# Nanobody binding to a DinI family protein

Target, a DinI family protein: MRIEIMLVKNQKTSQSVVDAFREEVDKRVIALFPNAVVQVRQGSYNKIEMPGVEVDEDRRRLNDLLQNVWADDSWLH

Starting nanobody, numbered sequentially along the chain: QLQLVESGGGLVQAGGSMRLSCAASRNYLFNSMGWHRQAPGKQRELVAKIENGKTYYADSVKGRFTISRDNTKNTVYLQMNSLKVEDTAVYYCAAEDLDPDYDYWGQGTQVTVSS

A model of the two together, with the target as the first chain:
Amino acid sequence: MRIEIMLVKNQKTSQSVVDAFREEVDKRVIALFPNAVVQVRQGSYNKIEMPGVEVDEDRRRLNDLLQNVWADDSWLH
Amino acid sequence: QLQLVESGGGLVQAGGSMRLSCAASRNYLFNSMGWHRQAPGKQRELVAKIENGKTYYADSVKGRFTISRDNTKNTVYLQMNSLKVEDTAVYYCAAEDLDPDYDYWGQGTQVTVSS
């Protein structure tokens, strides 16, 4: 199971922010899927792919998890 | 609750231009954002979308409409030029989250093109 995240590069998405986001996502994802691999990088547009996540419920849980981390700034501190 | 909010619709003369905007009500990740329209008595059709940095246009609007997206504001725009009476419809903003089986729709905005 792989989660590949590209975050659009702007003033709010510095490398330290990207690293903090990856660390928080990785921690929460491993709690649900111990064998998952999370990769986060910067690029020209936002893109999230979940290769090999074929179960509908797992995709829904991962979406909700990622949206919660994305919306919650507490992990930046 | 996540909402998509459209703005910019109204009445315009044929040959004129109009710009539609759509913004998400909160910070949210979408893989796709775009526009559909539904004219009276017709099925809703895709007009334009941006998905993973790539754009798509219906044949009927190519060369006249331009879609753009501001990822920092989670906003999508539709610039409509050379408008025709046939473009008269309710225009809906639509977005897909990280799961392509789930989408979100705005309330719609009326665009009326008079001859």

All structures and binding effects described here are computed rather than measured.

## The leucines of CDR1 and CDR3

Round 1 makes L29V and L98D in the binder. L29 rests on target I48 and W70, with a backbone hydrogen bond to Q67, while L98 lies against target I48, N63 and L66. If tested, the variant should come out far behind the starting design, which remains the best design so far. No reliable bound structure emerges. Placing a carboxylate beside hydrophobic side chains is probably costly, though shortening L29 may contribute.

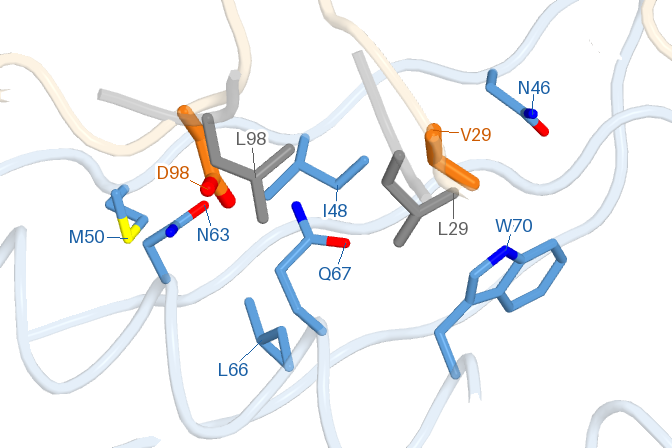
L98D and L29V overlaid on the earlier pose near target I48, L66 and W70, with old side chains gray, new ones orange and target residues blue. In every panel, a dashed line is a polar contact in that particular model; only those that persist from model to model count as bonds in the text.

Round 2 pairs L29V with Y28L, replacing a tyrosine that leans on target Q67. Of the two designs, the best so far is predicted to be much the better binder. The variant cannot be placed with confidence. Shrinking two adjacent side chains may leave CDR1 fitting too loosely.

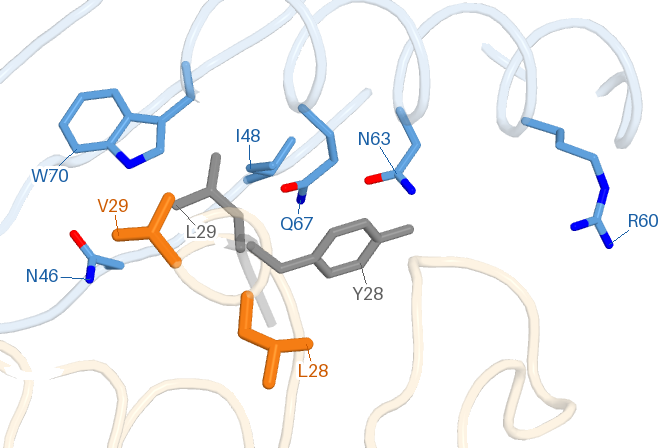
L29V and Y28L beside target I48, Q67 and W70.

## Polar contacts around target K47 and R60

Round 3 examines N52V in CDR2 and Y102F in CDR3, where the original residues touch target K47 and R60 respectively. Predicted binding is greatly diminished, and the pair is dropped. The new contacts are uncertain, but each substitution removes a polar group near a positive charge, which may matter.

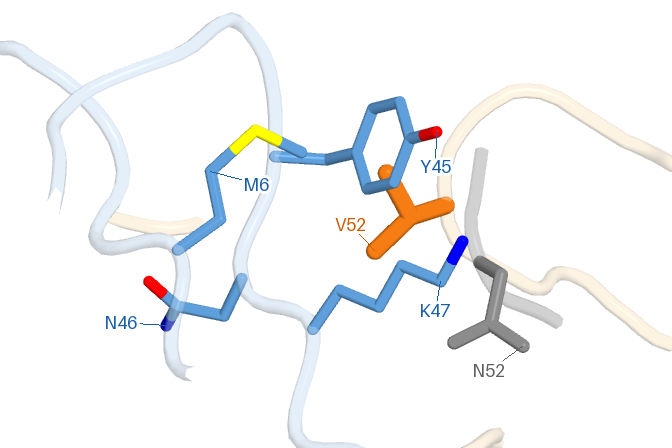
N52V overlaid on the earlier pose near target Y45, N46 and K47.

Round 4 tries N31T and G53N. Binder N31 hydrogen-bonds to the backbone of target I48, and G53 grazes target Y45. The predicted effect on binding is about neutral, so neither is kept. T31 only brushes target N46 and binder N27 loses its hold on target W70, but N53 gains a hydrogen bond to the backbone of target S44. Gains and losses may roughly cancel.

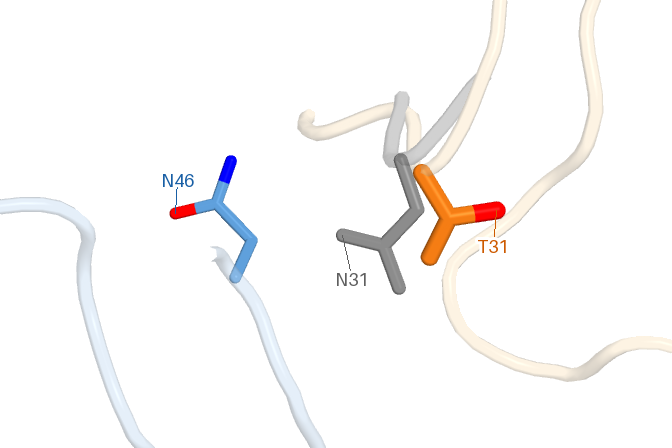
N31T beside target N46, with the old binder overlaid on the new pose.

Round 5 combines N31Y, at that same backbone contact, with D97E. In CDR3, D97 forms a salt bridge with target R60 and a hydrogen bond with target N63. Predicted affinity goes down, and both are discarded. There is no dependable pose to inspect, but the larger side chains may not fit where short polar ones did.

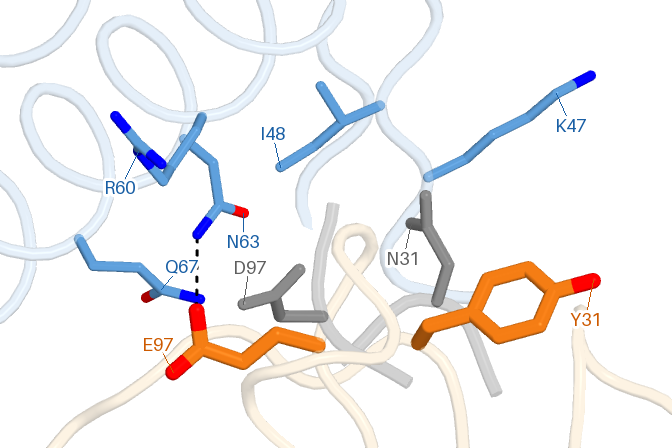
D97E and N31Y with target K47, I48, R60 and N63.

Round 6 makes N52Y and D97N, changing residues that meet target K47 and R60 respectively. The computed verdict on binding is steady, and the starting design stays. Y52 lies against target Y45 and K47, while N97 gives up the salt bridge and only skims target N63 and Q67. Either the charge at 97 is dispensable or the added aromatic contact makes up for it.

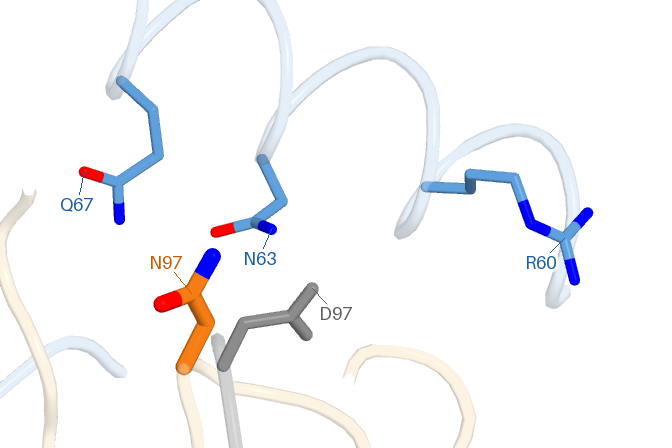
D97N near target R60, N63 and Q67.

Round 7 introduces D99N and Y104F. Binder D99 pairs with target R59 and R60, and Y104 just reaches the latter. In a test, this variant should come out about level with the best design so far, which is retained. N99 has only a faint contact with target R60, F104 has no lasting contact, and binder D97 also loses its salt bridge. These charge pairs seem to add little, perhaps because water competes for them.

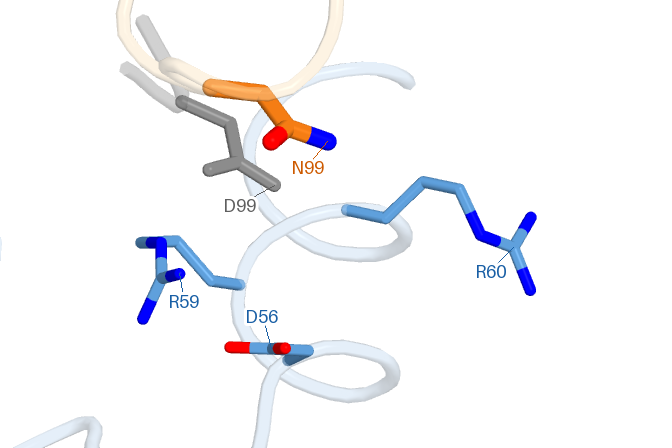
D99N near target D56, R59 and R60.

## CDR1 and CDR3 along the target helix

Round 8 makes Y28L and D97L, replacing the ring on target Q67 and the acid that engages target R60 and N63. Between this variant and the best design so far, the predictions prefer the latter. The variant's position is unresolved. Leucine cannot make side-chain hydrogen bonds, so it may suit this polar stretch of helix poorly.

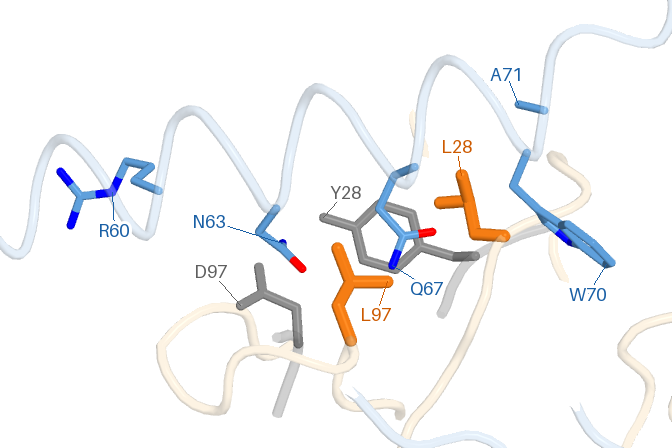
D97L and Y28L beside target R60, N63, Q67 and W70.

Round 9 examines Y28L with L98W, altering the contact with target Q67 and the leucine beside target I48 and L66. Modelled binding is diminished, and neither is adopted. No clear pose results. Tryptophan may be too bulky here, although Y28L could account for the loss by itself.

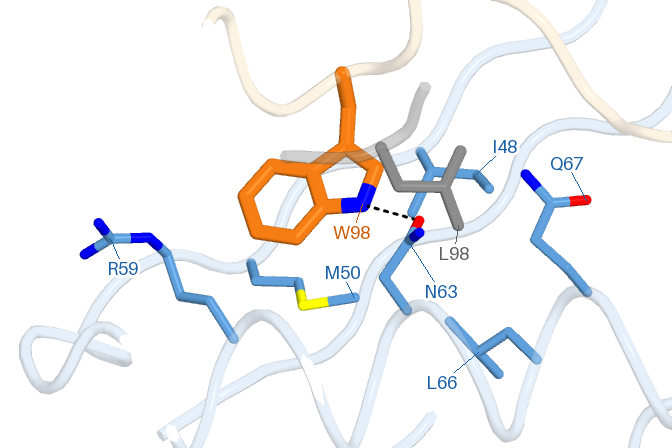
L98W among target I48, M50, N63 and L66.

Round 10 joins Y28L to L29I, at the binder's contacts with target Q67, I48 and W70. The expected effect on binding is negative, so the design is unchanged. Contacts cannot be assigned. The loss is smaller than with Y28L and L29V, which suggests that isoleucine replaces L29 better than the smaller valine does.

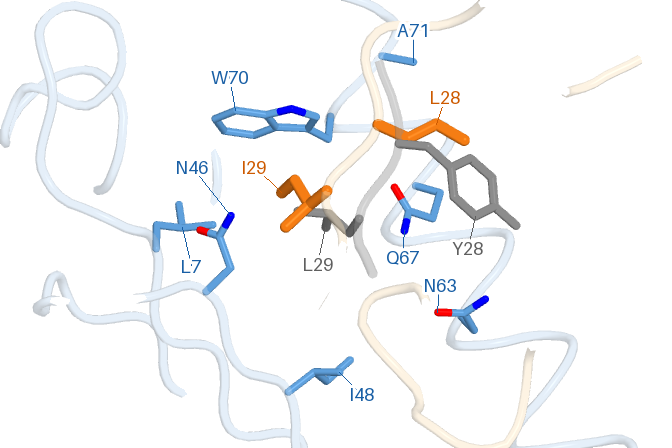
L29I and Y28L near target L7, I48, Q67 and W70.

Round 11 tries N27L and D97E. Binder N27 touches and hydrogen-bonds to target W70, while D97 pairs with target R60. Computed affinity falls, and the pair is set aside. The binding geometry is uncertain. Both variants carrying D97E lose ground, hinting that the longer acid fits badly, but neither isolates it.

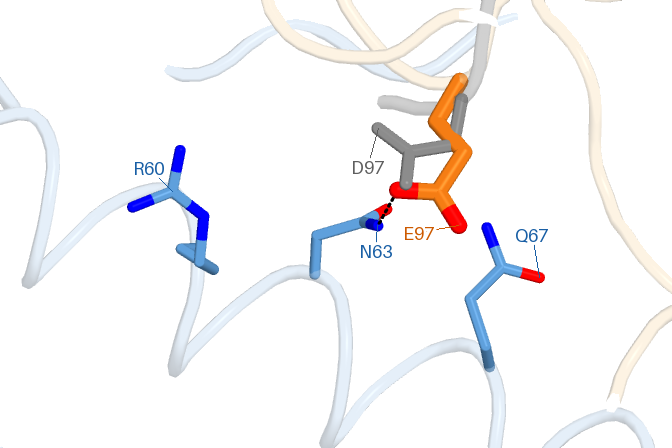
D97E beside target R60, N63 and Q67.

Round 12 makes Y28F and L29I, two conservative changes to residues facing target Q67, I48 and W70. The predicted verdict is worsened binding, and neither carries forward. No trustworthy structure shows why. Phenylalanine keeps the ring but lacks the hydroxyl, so that group may be part of what Y28 contributes.

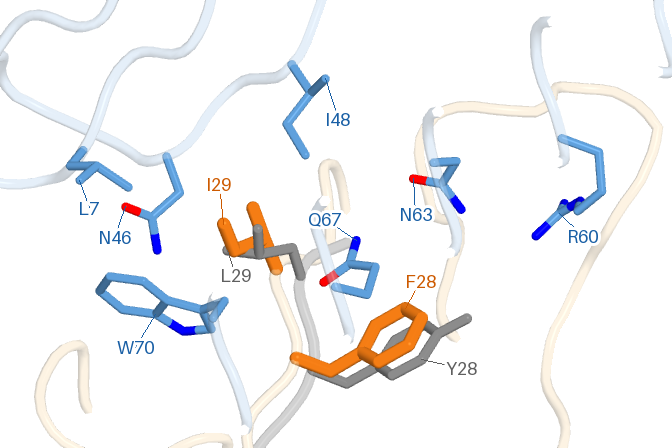
L29I and Y28F with target I48, N63, Q67 and W70.

Round 13 couples Y28F with D97M, at the contacts with target Q67, R60 and N63. If tested, the variant should trail the best design so far, which stays in place. It has no well-defined pose. As in round 8, removing polar groups opposite a polar surface is a plausible cause.

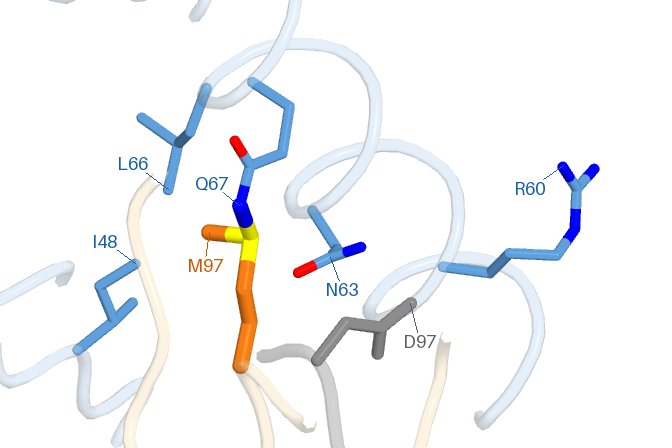
D97M near target R60, N63, L66 and Q67.

Round 14 makes N27H and L29I, replacing two residues that touch target W70. Neither the variant nor the best design so far is predicted to be the clearly better binder, so nothing changes. H27 grazes target W70 and A71, while I29 keeps the leucine's contacts and adds target N46. Isoleucine thus appears tolerable, pointing to the Y28 substitutions as the likelier problem in rounds 10 and 12.

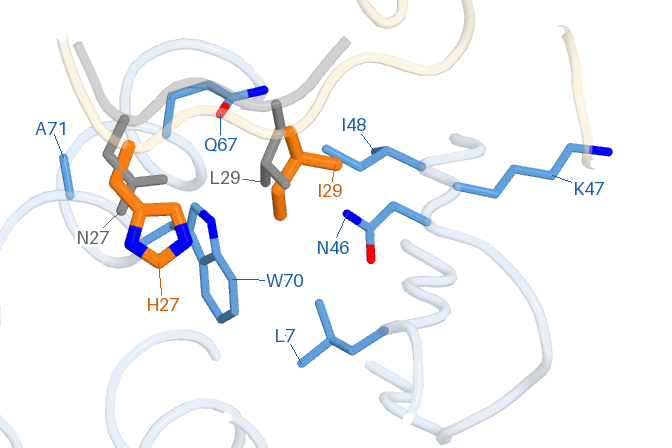
L29I and N27H beside target N46, I48, W70 and A71.

Round 15 examines N27I and Y28A, replacing the hydrogen-bond partner of target W70 and the ring on target Q67. Predicted binding is sharply reduced, and both are rejected. The new interface cannot be modelled reliably. Since the hydrogen bonds of N27 vanish in several neutral variants, losing the tyrosine is the more likely cause.

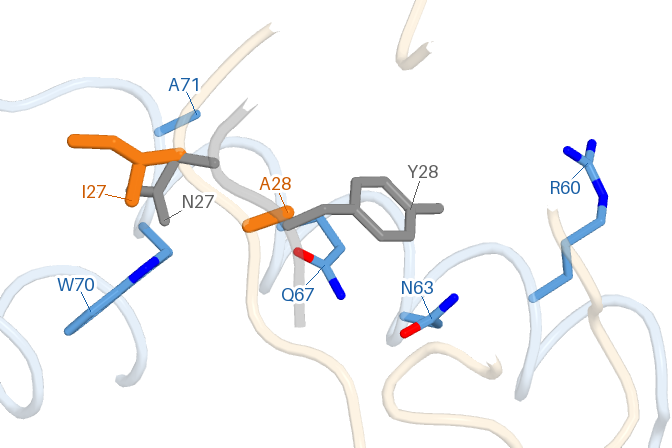
N27I and Y28A near target N63, Q67, W70 and A71.

## The strand around target K47 and I48

Round 16 introduces S32A and N52D. Binder S32 has no stable contact with the target, and N52 rests against target K47. The predicted effect on binding is positive, and this variant becomes the best design so far. D52 forms a salt bridge with target K47 and also meets Y45, while A32 stays out of contact. Elsewhere, binder L29 gains target L7 and N46, and N31 gains target K47, though N27 lets go of target W70. The new charge pair is the likeliest explanation, but an effect of S32A on loop shape cannot be excluded.

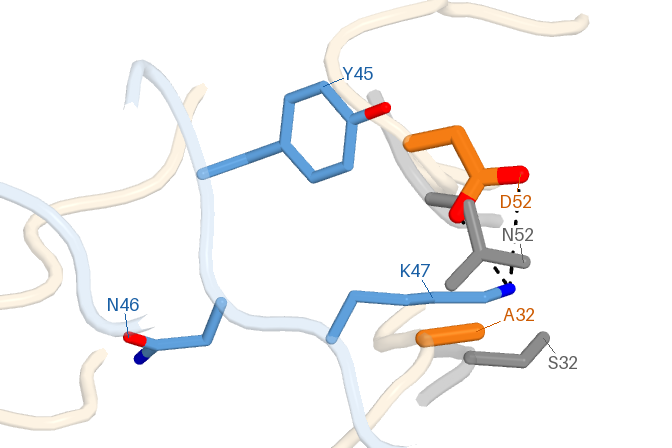
N52D and S32A with target Y45, N46 and K47.

Round 17 applies Y28T and N31E to that design. Y28 lies on target Q67, and N31 touches target K47 while hydrogen-bonding to the I48 backbone. Modelled affinity drops, and neither is kept. E31 preserves both contacts, but T28 only brushes target Q67 and W70. Binder L29 loses target N46 and I48, and binder E51 loses its salt bridge to target K47. The smaller residue at 28 may unseat CDR1, and another acid may simply compete for the lysine.

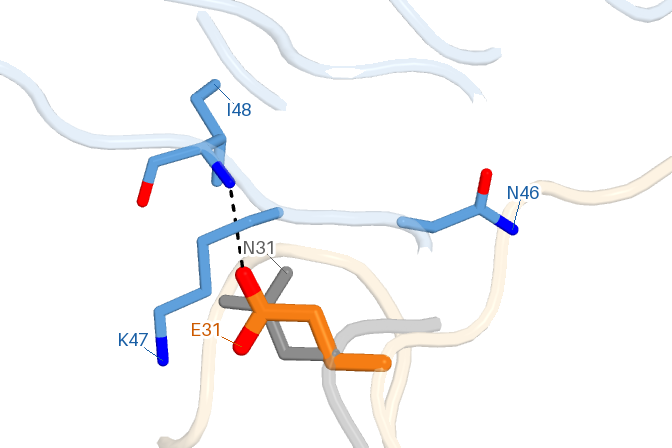
N31E beside target N46, K47 and I48.

Round 18 makes Y56D and L98I. Binder Y56 has no persistent target contact, while L98 now lies against target I48, M50, R59 and N63. The computed verdict is greatly improved binding, and both join the best design so far. I98 keeps those neighbours and adds target E49, whereas binder D56 makes no steady contact. Binder Y28 gains a hydrogen bond to target N63, N27 returns to target W70, and D97 regains its salt bridge with target R60. Isoleucine's branching may seat CDR3 better between strand and helix, although Y56D could help indirectly.

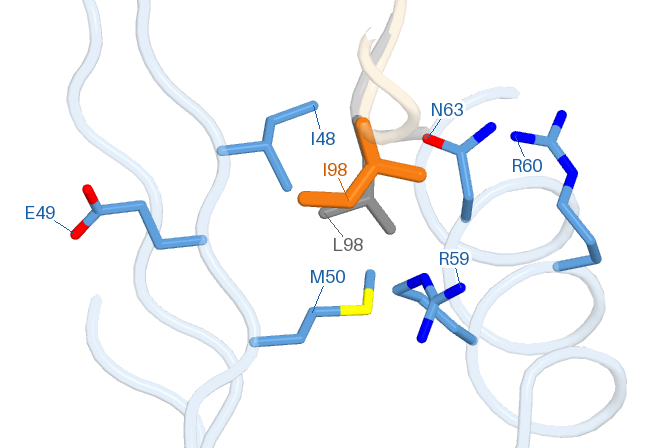
L98I among target I48, E49, M50, R59 and N63.

Round 19 tries L29V and D103E. L29 now touches target L7, N46, I48 and W70, while D103 has no regular partner on the target. If tested, the variant should fall far behind the best design so far, so it is dropped. V29 retains target I48, W70 and the backbone bond to Q67 but no longer reaches L7 or N46, and E103 makes no steady contact. CDR3 gains some contacts, yet binder Y28 loses its bond to target N63 and I98 loses target E49. All three variants with L29V fare far worse, suggesting that valine is too short here.

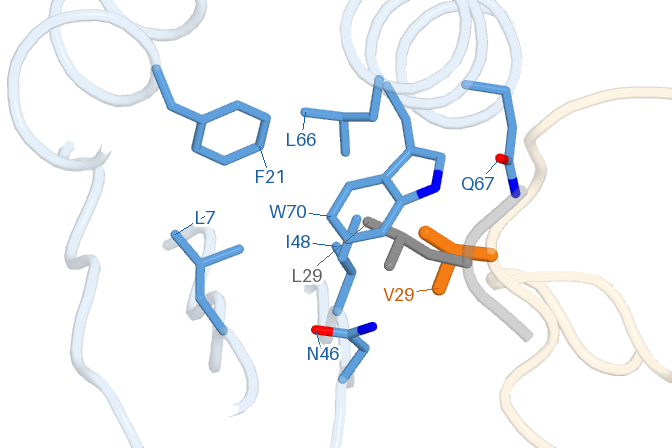
L29V near target L7, N46, I48 and W70.

## The whole interface

The best design overall carries S32A, N52D, Y56D and L98I, and is predicted to bind far better than the start, with a confidently modelled interface.

Its sequence: QLQLVESGGGLVQAGGSMRLSCAASRNYLFNAMGWHRQAPGKQRELVAKIEDGKTDYADSVKGRFTISRDNTKNTVYLQMNSLKVEDTAVYYCAAEDIDPDYDYWGQGTQVTVSS

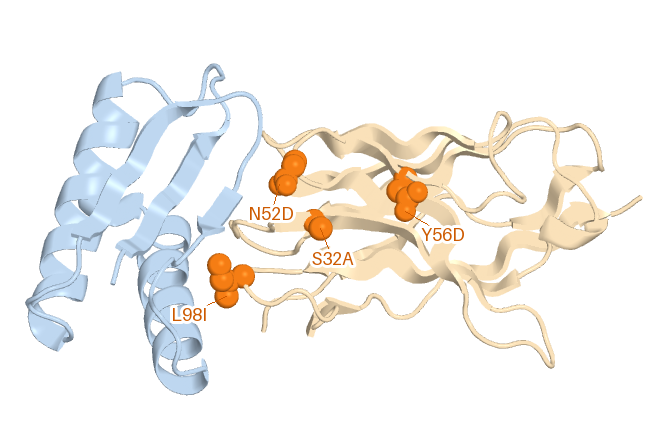
The final complex, with the target pale blue, the binder pale orange and the side chains changed by S32A, N52D, Y56D and L98I as orange spheres.

The predictions favor two aliphatic anchors on the binder, both touching target I48: leucine at 29, reaching target L7 and W70, and isoleucine at 98, spanning target E49, M50, R59 and N63. They also favor tyrosine at 28 against target N63 and Q67, a small polar residue at 31 beside the target strand, and aspartate at 52, which joins binder E51 in pairing with target K47. The hydrogen bonds of binder N27 and the charges of D97 and D99 appear more negotiable.

Because substitutions come in pairs, each single-position preference is an inference. On that basis, the predictions argue against replacing binder Y28, shortening L29 to valine, putting an acid or a bulky ring at 98, enlarging N31, or using longer or nonpolar side chains at 97.